# Editing a nanobody against a cytochrome c oxidase subunit, one residue at a time

The target is a cytochrome c oxidase subunit from Opisthokonta.

Target sequence: MSEETPLRTVGFDARFPNQNQTKHCWQSYVDYHKCINAKGEDFEPCKVFFKTYSALCPVDWVEKWDGQREAGKFAGDLN

Starting nanobody, numbered sequentially from its first residue: DVQLVESGGGLVQPGGSLRLSCAASESIVGKYEMAWYRQGPGEQRELVAVIFTRGSTLYADSVKGRFTISRDNAKNMVYLLMSNLRPEDTAVYYCNRPNHEPWGQGTQVTVSS

Backbone model:
């Protein structure tokens, strides 16, 4: 999923000037949920993604995304 | 809003043990991942331990083998058993759903000789 089309790494939110960390946050969040959907929550290698996005992502972004997933409204492909 | 009340902190000597408790005002324990965080003086809050909905766990490298997260879903409680405590474990400890707000007041753990 991408909300923007530029070739360069531009963040989704101007409040976060480190654009590589913004994309790394998003990718890790999506990868975690893809991983546990495929392998199950107990699959230890998935937990690396959990740890990564927990360190990189702003709390309010993860809270929003968790709510969206619970409501069936998350934009990212988790399969 | 879910209210989170941490307790069980205190002053302890190096090598000692404490058991922290976290009471949630709503039935969220077992429904969602739950975690303990800590924040030392002048430091950012760091993740210490996670218990996932199916019961598996994740620990920060600095506490592996010394700390154990557990829960009681029926009582809506989360626990952190801390063993072999070191001065660097001194911090305010918080429980919450990972990456969610609001935070409770936390419980102070002080490890000093």
């Amino acid at each position: 999923m991408s909300e923007e089309t530029p070739l360069r790494t531009v963040g989704f939110d101007a409040r976060f000037p480190n654009q590589n960390q913004t994309k790394h946050c998003w990718q890790s969040y999506v990868d975690y949920h893809k991983c546990i959907n495929a392998k199950g929550e107990d699959f230890e290698p998935c937990k690396v993604f959990f740890k990564t996005y927990s360190a990189l992502c702003p709390v309010d972004w993860v809270e929003k995304w968790d709510g969206q997933r619970e409501a069936g409204k998350f934009a990212g492909d988790l399969n | 809003d879910v209210q989170l009340v941490e307790s069980g902190g205190g002053l302890v000597q190096p090598g000692g043990s404490l058991r922290l408790s976290c009471a949630a005002s709503e039935s969220i324990v077992g429904k969602y991942e739950m975690a303990w965080y800590r924040q030392g003086p002048g430091e950012q809050r760091e993740l210490v331990a996670v218990i996932f909905t199916r019961g598996s766990t994740l620990y920060a490298d600095s506490v592996k083998g010394r700390f154990t997260i557990s829960r009681d879903n029926a009582k809506n409680m989360v626990y952190l058993l801390m063993s072999n405590l070191r001065p660097e474990d001194t911090a305010v400890y918080y429980c919450n759903r990972p990456n969610h707000e609001p935070w409770g007041q936390g419980t102070q753990v002080t490890v000093s000789s």

The structures and the rankings here were all computed; nothing was measured in a lab.

## Y32G

Tyr32 of the nanobody sits in CDR1, the first of its three binding loops, where it lay against the target's Glu70. Y32G removed the whole side chain. The mutant performed on par with the starting design in silico, so the working design stayed as it was. Gly32 made no lasting contact with the target. The tyrosine's contact with Glu70 was apparently worth little, perhaps because an aromatic ring offers an acid no opposite charge.

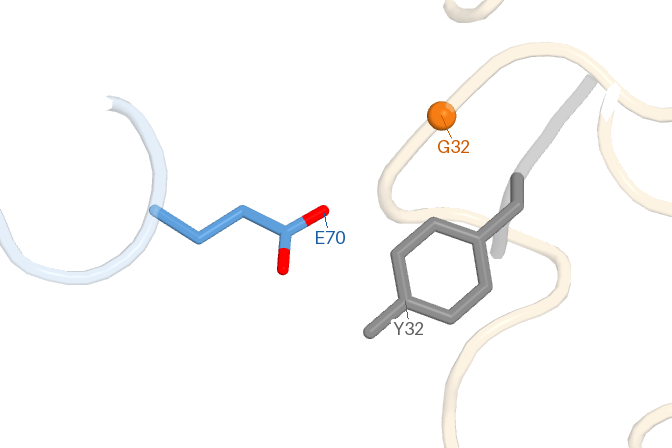
Y32G near the target's Glu70, with the old side chain in gray, the new one in orange and the target in blue. Here and below, any dashes link polar atoms that lie close in one sampled model; a bond that most other predictions lack is treated as absent in the text.

## R54K

Arg54, in CDR2, lay against the target's Glu41 and also hydrogen-bonded to it through its backbone. R54K swapped one positively charged side chain for another. The mutant and the working design ranked about level, and the arginine stayed. Lys54 rested against the target's Asp42 instead of Glu41. Both neighbors are acidic, so keeping the positive charge probably kept most of what mattered.

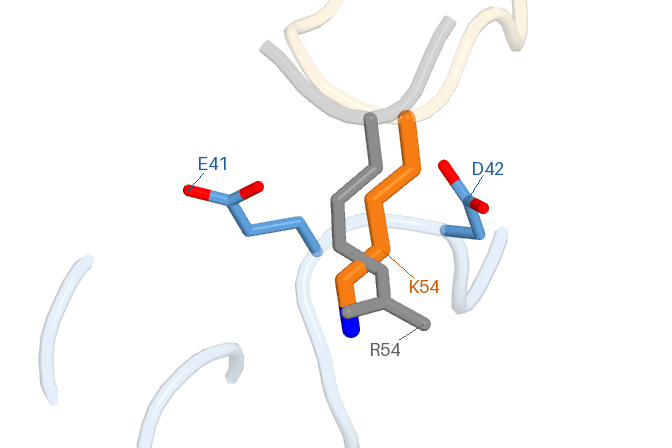
R54K beside the target's Glu41 and Asp42.

## R97Y

Arg97, in CDR3, formed a salt bridge with the target's Glu70. R97Y put a neutral aromatic ring in its place. This mutant underperformed the working design in silico and was set aside. The model gave no dependable placement for Tyr97. The likely cost was the lost positive charge, since tyrosine cannot form a salt bridge with an acid.

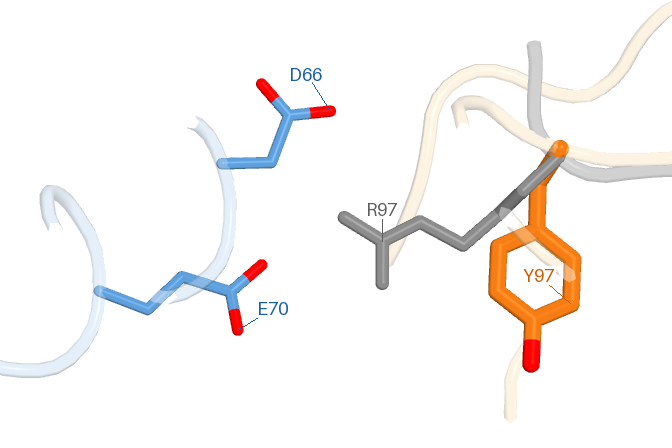
R97Y laid onto the earlier design's pose, with the target's Asp66 and Glu70.

## Y32S

This edit returned to Tyr32, still resting against the target's Glu70 in the working design. Y32S replaced the ring with a small polar side chain. Again the ranking hardly moved, and tyrosine was kept. Ser32 could not be placed with confidence. Like glycine, serine is small and uncharged, which fits the idea that the tyrosine was contributing little here.

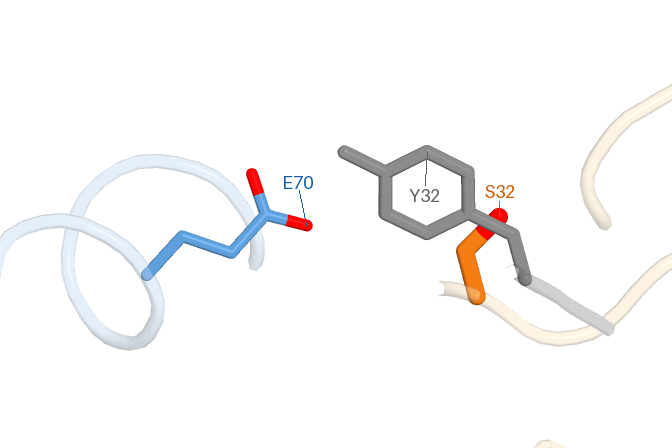
Y32S near the target's Glu70.

## S56Y

Ser56, in CDR2, hydrogen-bonded to the target's Lys47. S56Y kept a hydroxyl group but set it on a much larger, aromatic side chain. The mutant ranked worse than the working design, which remained unchanged. Tyr56 had no reliable position in the model. Its bulk is the probable problem at a spot that had held a small residue.

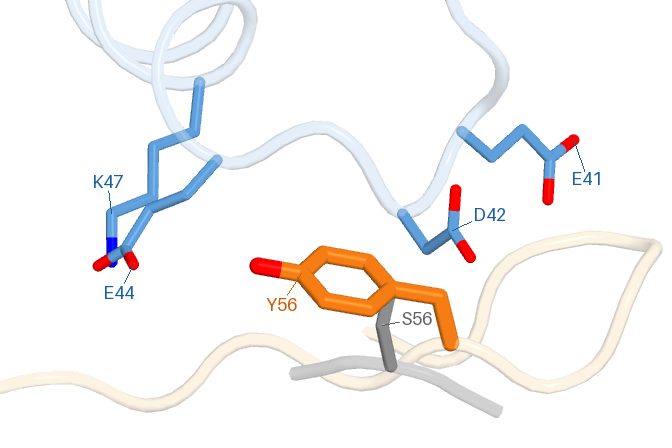
S56Y with the target's Glu41, Asp42, Glu44 and Lys47.

## P98L

Pro98, in CDR3, sat against the target's Phe50, a greasy aromatic residue. P98L traded it for another hydrophobic side chain, longer and more flexible. In silico, the mutant fell behind the working design, so proline stayed. The model was unsure where Leu98 should go. Hydrophobic character alone was evidently not enough; proline's compact shape may matter too.

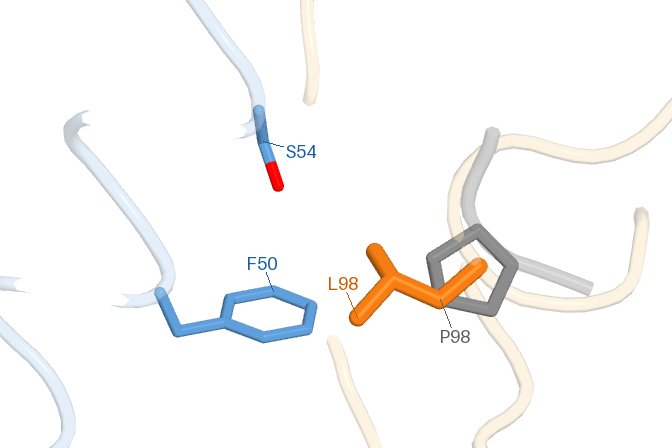
P98L laid onto the earlier design's pose, with the target's Phe50 and Ser54.

## N99Y

Asn99, in CDR3, hydrogen-bonded to the target's Ser54 and touched its Val62. N99Y introduced a large aromatic side chain. It ranked worse, and asparagine was retained. The modelled position of Tyr99 was not trustworthy. The side chain was probably too big for the space that asparagine had occupied.

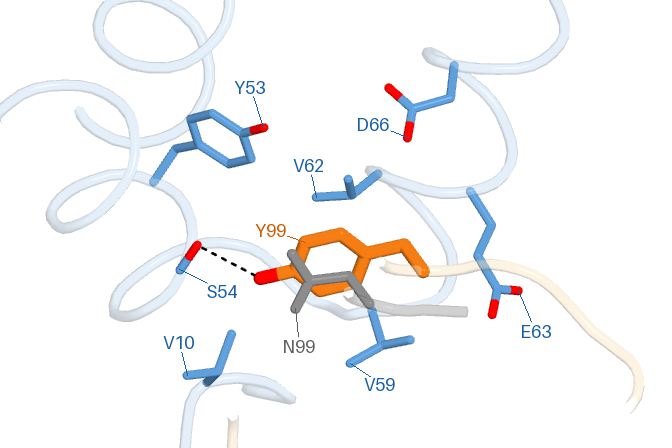
N99Y among the target's Val10, Tyr53, Ser54, Val59, Val62, Glu63 and Asp66.

## N99V

At the same position, N99V exchanged asparagine, with its contacts to the target's Ser54 and Val62, for a hydrophobic residue of similar size. This mutant outperformed the working design in silico, and Val99 was carried forward. It touched the target's Ser54, Val59 and Val62. A compact, greasy side chain probably suits the two valines better than a polar one, even with the hydrogen bond to Ser54 gone.

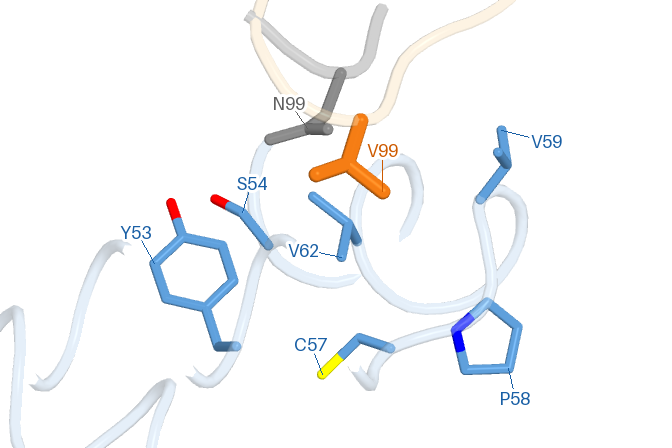
N99V with the target's Tyr53, Ser54, Cys57, Pro58, Val59 and Val62.

## Y32R

With Val99 in place, Tyr32 still lay against the target's Glu70. Y32R gave this CDR1 position a long, positively charged side chain. The mutant ranked better, so the working design now held both N99V and Y32R. Arg32 formed salt bridges with the target's Asp66 and Glu70, while the nanobody's Arg97 lost its own salt bridges to those same two acids. Opposite charge is the likely source of the gain, something neither glycine nor serine could offer.

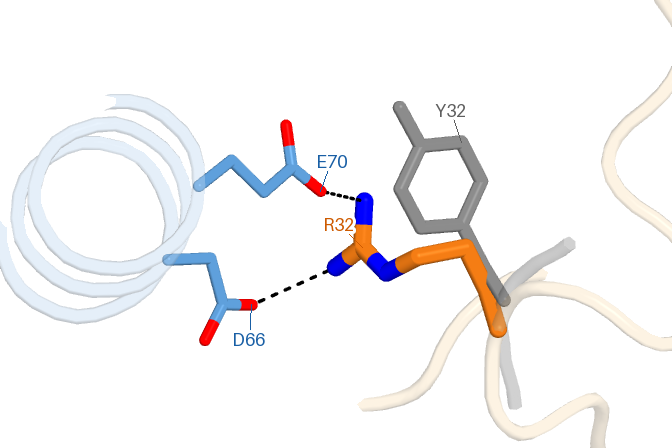
Y32R with the target's Asp66 and Glu70.

## V99F

Val99 was touching the target's Ser54, Val59 and Val62. V99F kept the position hydrophobic but made it much larger and aromatic. In silico, the mutant did far worse than the working design, and valine stayed. Phe99 had no settled place in the model. As with tyrosine earlier, size is the simplest explanation.

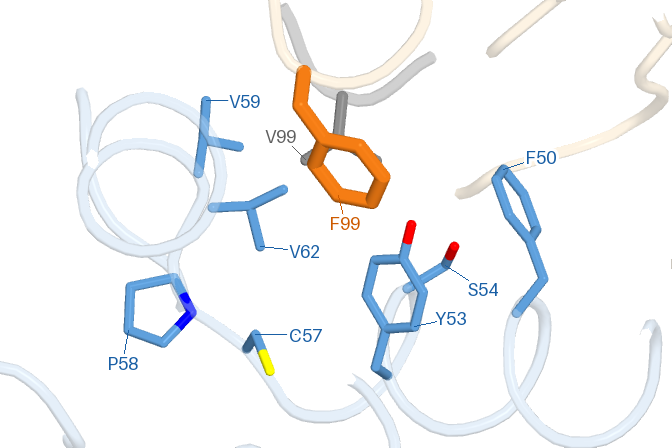
V99F among the target's Phe50, Tyr53, Ser54, Cys57, Pro58, Val59 and Val62.

## F52K

Phe52, in CDR2, was in contact with four target residues: Tyr32, Glu41, Lys47 and Phe50. F52K replaced its ring with a flexible, positively charged chain. The result was a far worse ranking, and phenylalanine was kept. Lys52 could not be positioned reliably. The edit gave up an aromatic surface beside the target's Tyr32 and Phe50 and brought a second positive charge near its Lys47, either of which could have hurt.

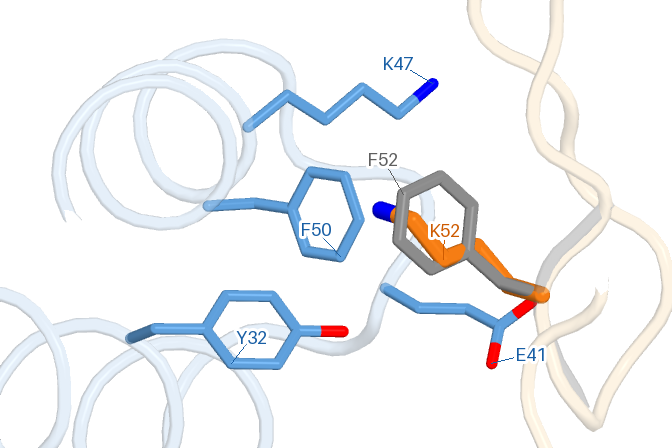
F52K laid onto the earlier design's pose, with the target's Tyr32, Glu41, Lys47 and Phe50.

## V99I

Val99 still filled its place beside the target's Ser54, Val59 and Val62. V99I made about the smallest possible enlargement, adding a single carbon to a side chain that remained hydrophobic. Even so, the mutant ranked far worse, and Val99 was retained. The model did not place Ile99 with confidence. Together with tyrosine and phenylalanine, this suggests a tight limit on size.

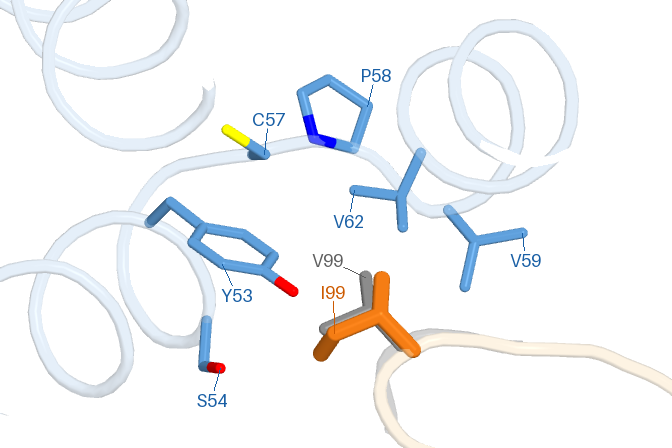
V99I with the target's Tyr53, Ser54, Cys57, Pro58, Val59 and Val62.

## G55K

Gly55, in CDR2, hydrogen-bonded to the target's Glu41 through its backbone. G55K added a long, positively charged side chain where there had been none. The mutant underperformed in silico, leaving glycine in the working design. Lys55 made only slight contact with Glu41, and the backbone hydrogen bond was gone. Opposite charge did not rescue the edit, perhaps because the added bulk disturbed a close approach.

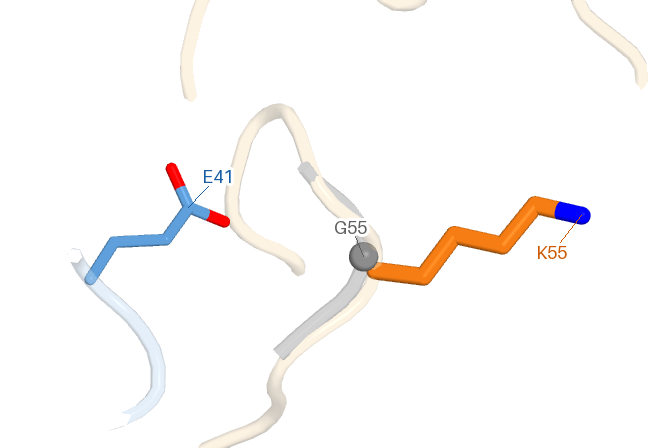
G55K beside the target's Glu41.

## L58F

Leu58, at the end of CDR2, lay across the target's Lys47, Phe50 and Lys51. L58F swapped it for a bulkier, aromatic hydrophobic residue. It ranked worse than the working design, and leucine remained. Phe58 kept only the contact with Lys51. The larger, flatter ring probably fits this surface less well than leucine does.

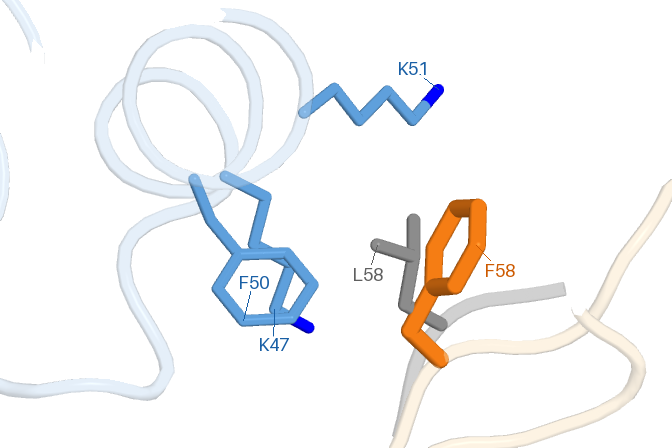
L58F with the target's Lys47, Phe50 and Lys51.

## T53P

Thr53, in CDR2, hydrogen-bonded to the target's Glu41 through both its backbone and its side chain. T53P removed the hydroxyl group and put a proline into the loop. The mutant far outperformed the working design in silico, so T53P joined N99V and Y32R. Yet Pro53 had only marginal contact with Glu41, and Ser56 lost a hydrogen bond to that residue's backbone. The one listed gain was Glu33 of the nanobody settling against the target's Tyr32. The contacts do not explain so large an improvement.

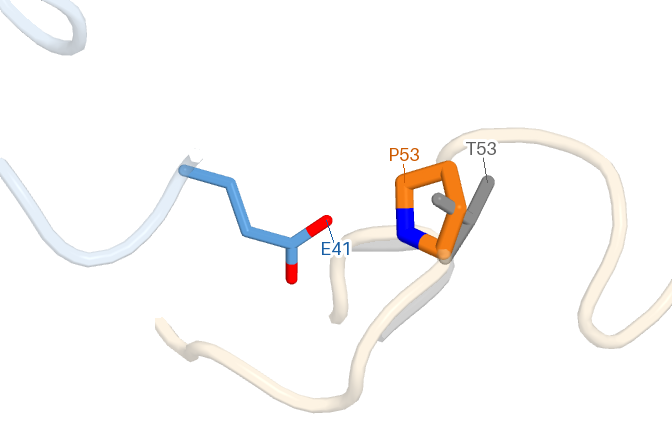
T53P beside the target's Glu41.

## R54K, on the updated design

Arg54 again touched the target's Glu41 and hydrogen-bonded to it through its backbone. The same edit, R54K, was now made next to Pro53. The ranking was essentially unchanged, and arginine stayed. Lys54 reproduced both contacts with Glu41. As before, either positive side chain seems to suit this acidic neighbor.

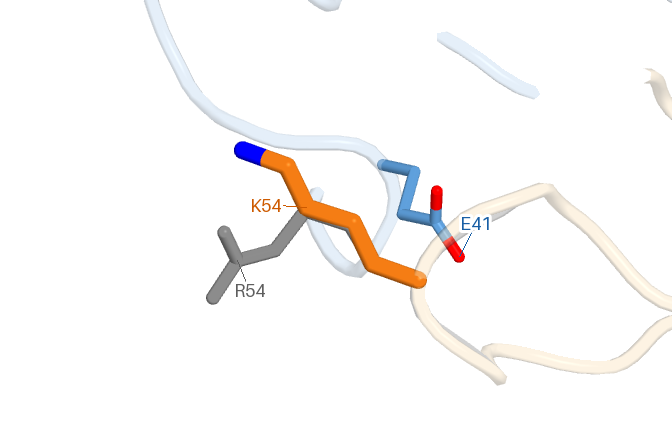
R54K beside the target's Glu41, in the design carrying T53P.

## S56N

Ser56 had become well connected: it hydrogen-bonded to the target's Asp42 and Lys47, touched Glu41 and Asp42, and made a backbone hydrogen bond to Glu41. S56N substituted a larger polar side chain. The mutant ranked far worse, and serine was kept. Asn56 preserved most of these contacts but lost the hydrogen bond to Asp42. That loss looks small beside the drop; as with tyrosine, extra size may be part of the cause.

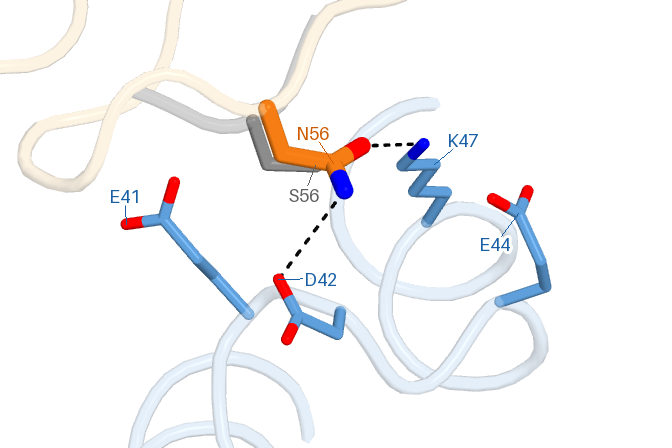
S56N with the target's Glu41, Asp42, Glu44 and Lys47.

## P98H

Pro98 still sat against the target's Phe50. P98H replaced it with a larger, polar aromatic ring. In silico, this mutant came out far behind the working design, which kept its proline. The model offered no firm position for His98. Polarity beside a greasy phenylalanine is one plausible cost, and the loss of proline's compact shape, shared with leucine, is another.

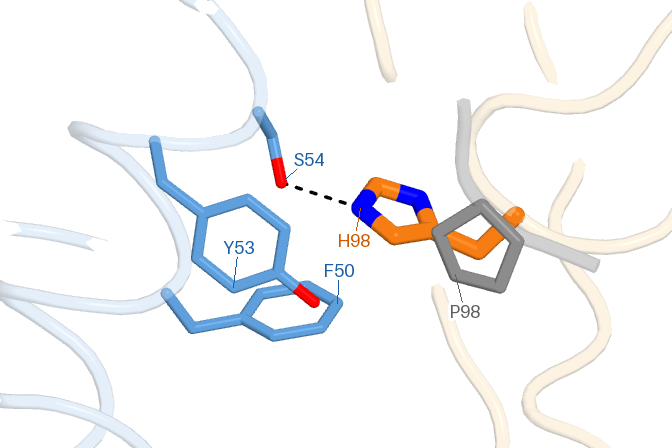
P98H with the target's Phe50, Tyr53 and Ser54.

## L58T

Leu58 still covered the target's Lys47, Phe50 and Lys51. L58T left a shorter, more polar side chain. The mutant ranked worse, so leucine stayed. Thr58 touched only Lys47. It is probably too small and too polar to cover Phe50 as leucine does.

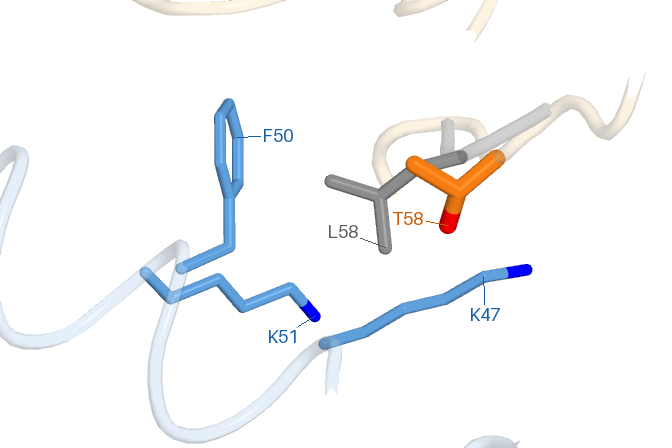
L58T with the target's Lys47, Phe50 and Lys51.

## The final design

The best design carries Y32R + T53P + N99V, and it ranks far better than the starting nanobody in silico. Confidence in its modelled interface is moderate.

Final sequence: DVQLVESGGGLVQPGGSLRLSCAASESIVGKREMAWYRQGPGEQRELVAVIFPRGSTLYADSVKGRFTISRDNAKNMVYLLMSNLRPEDTAVYYCNRPVHEPWGQGTQVTVSS

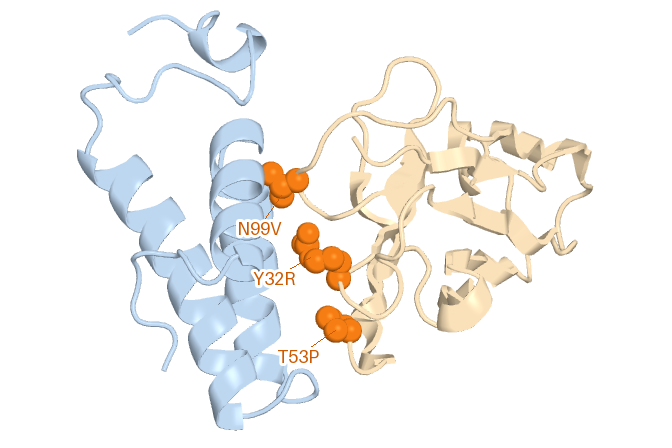
The whole final complex, with the target in pale blue, the nanobody in pale orange and the changed side chains as orange spheres.

## What this target wants from a binder

The predictions favor a greasy center with charged and polar contacts around it. The center is the target's Phe50, met by the nanobody's Val50, Phe52, Leu58 and Pro98. Keep Phe52 aromatic rather than charged, Leu58 a mid-sized hydrophobic, and Pro98 as it is, since neither leucine nor histidine replaced it well. Val50 was never varied.

Position 99 faces the target's Val59 and Val62 and favors a small hydrophobic side chain. Valine ranked above asparagine, while isoleucine, phenylalanine and tyrosine all ranked worse than the residue they replaced.

The target's Asp66 and Glu70 favor a positive charge. Arginine at position 32 supplied it, where tyrosine, glycine and serine were roughly interchangeable. Arg97 also mattered when tested, but that was before Arg32 took over its salt bridges, so its present value is uncertain.

Around the target's Glu41 and Asp42, position 54 accepts arginine or lysine, while positions 55 and 56 favor staying small, as glycine and serine. Proline at 53 is strongly favored over threonine, for reasons the contacts leave open.

Above all, avoid extra bulk at positions 55, 56 and 99, and avoid trading away the hydrophobic side chains that cover Phe50.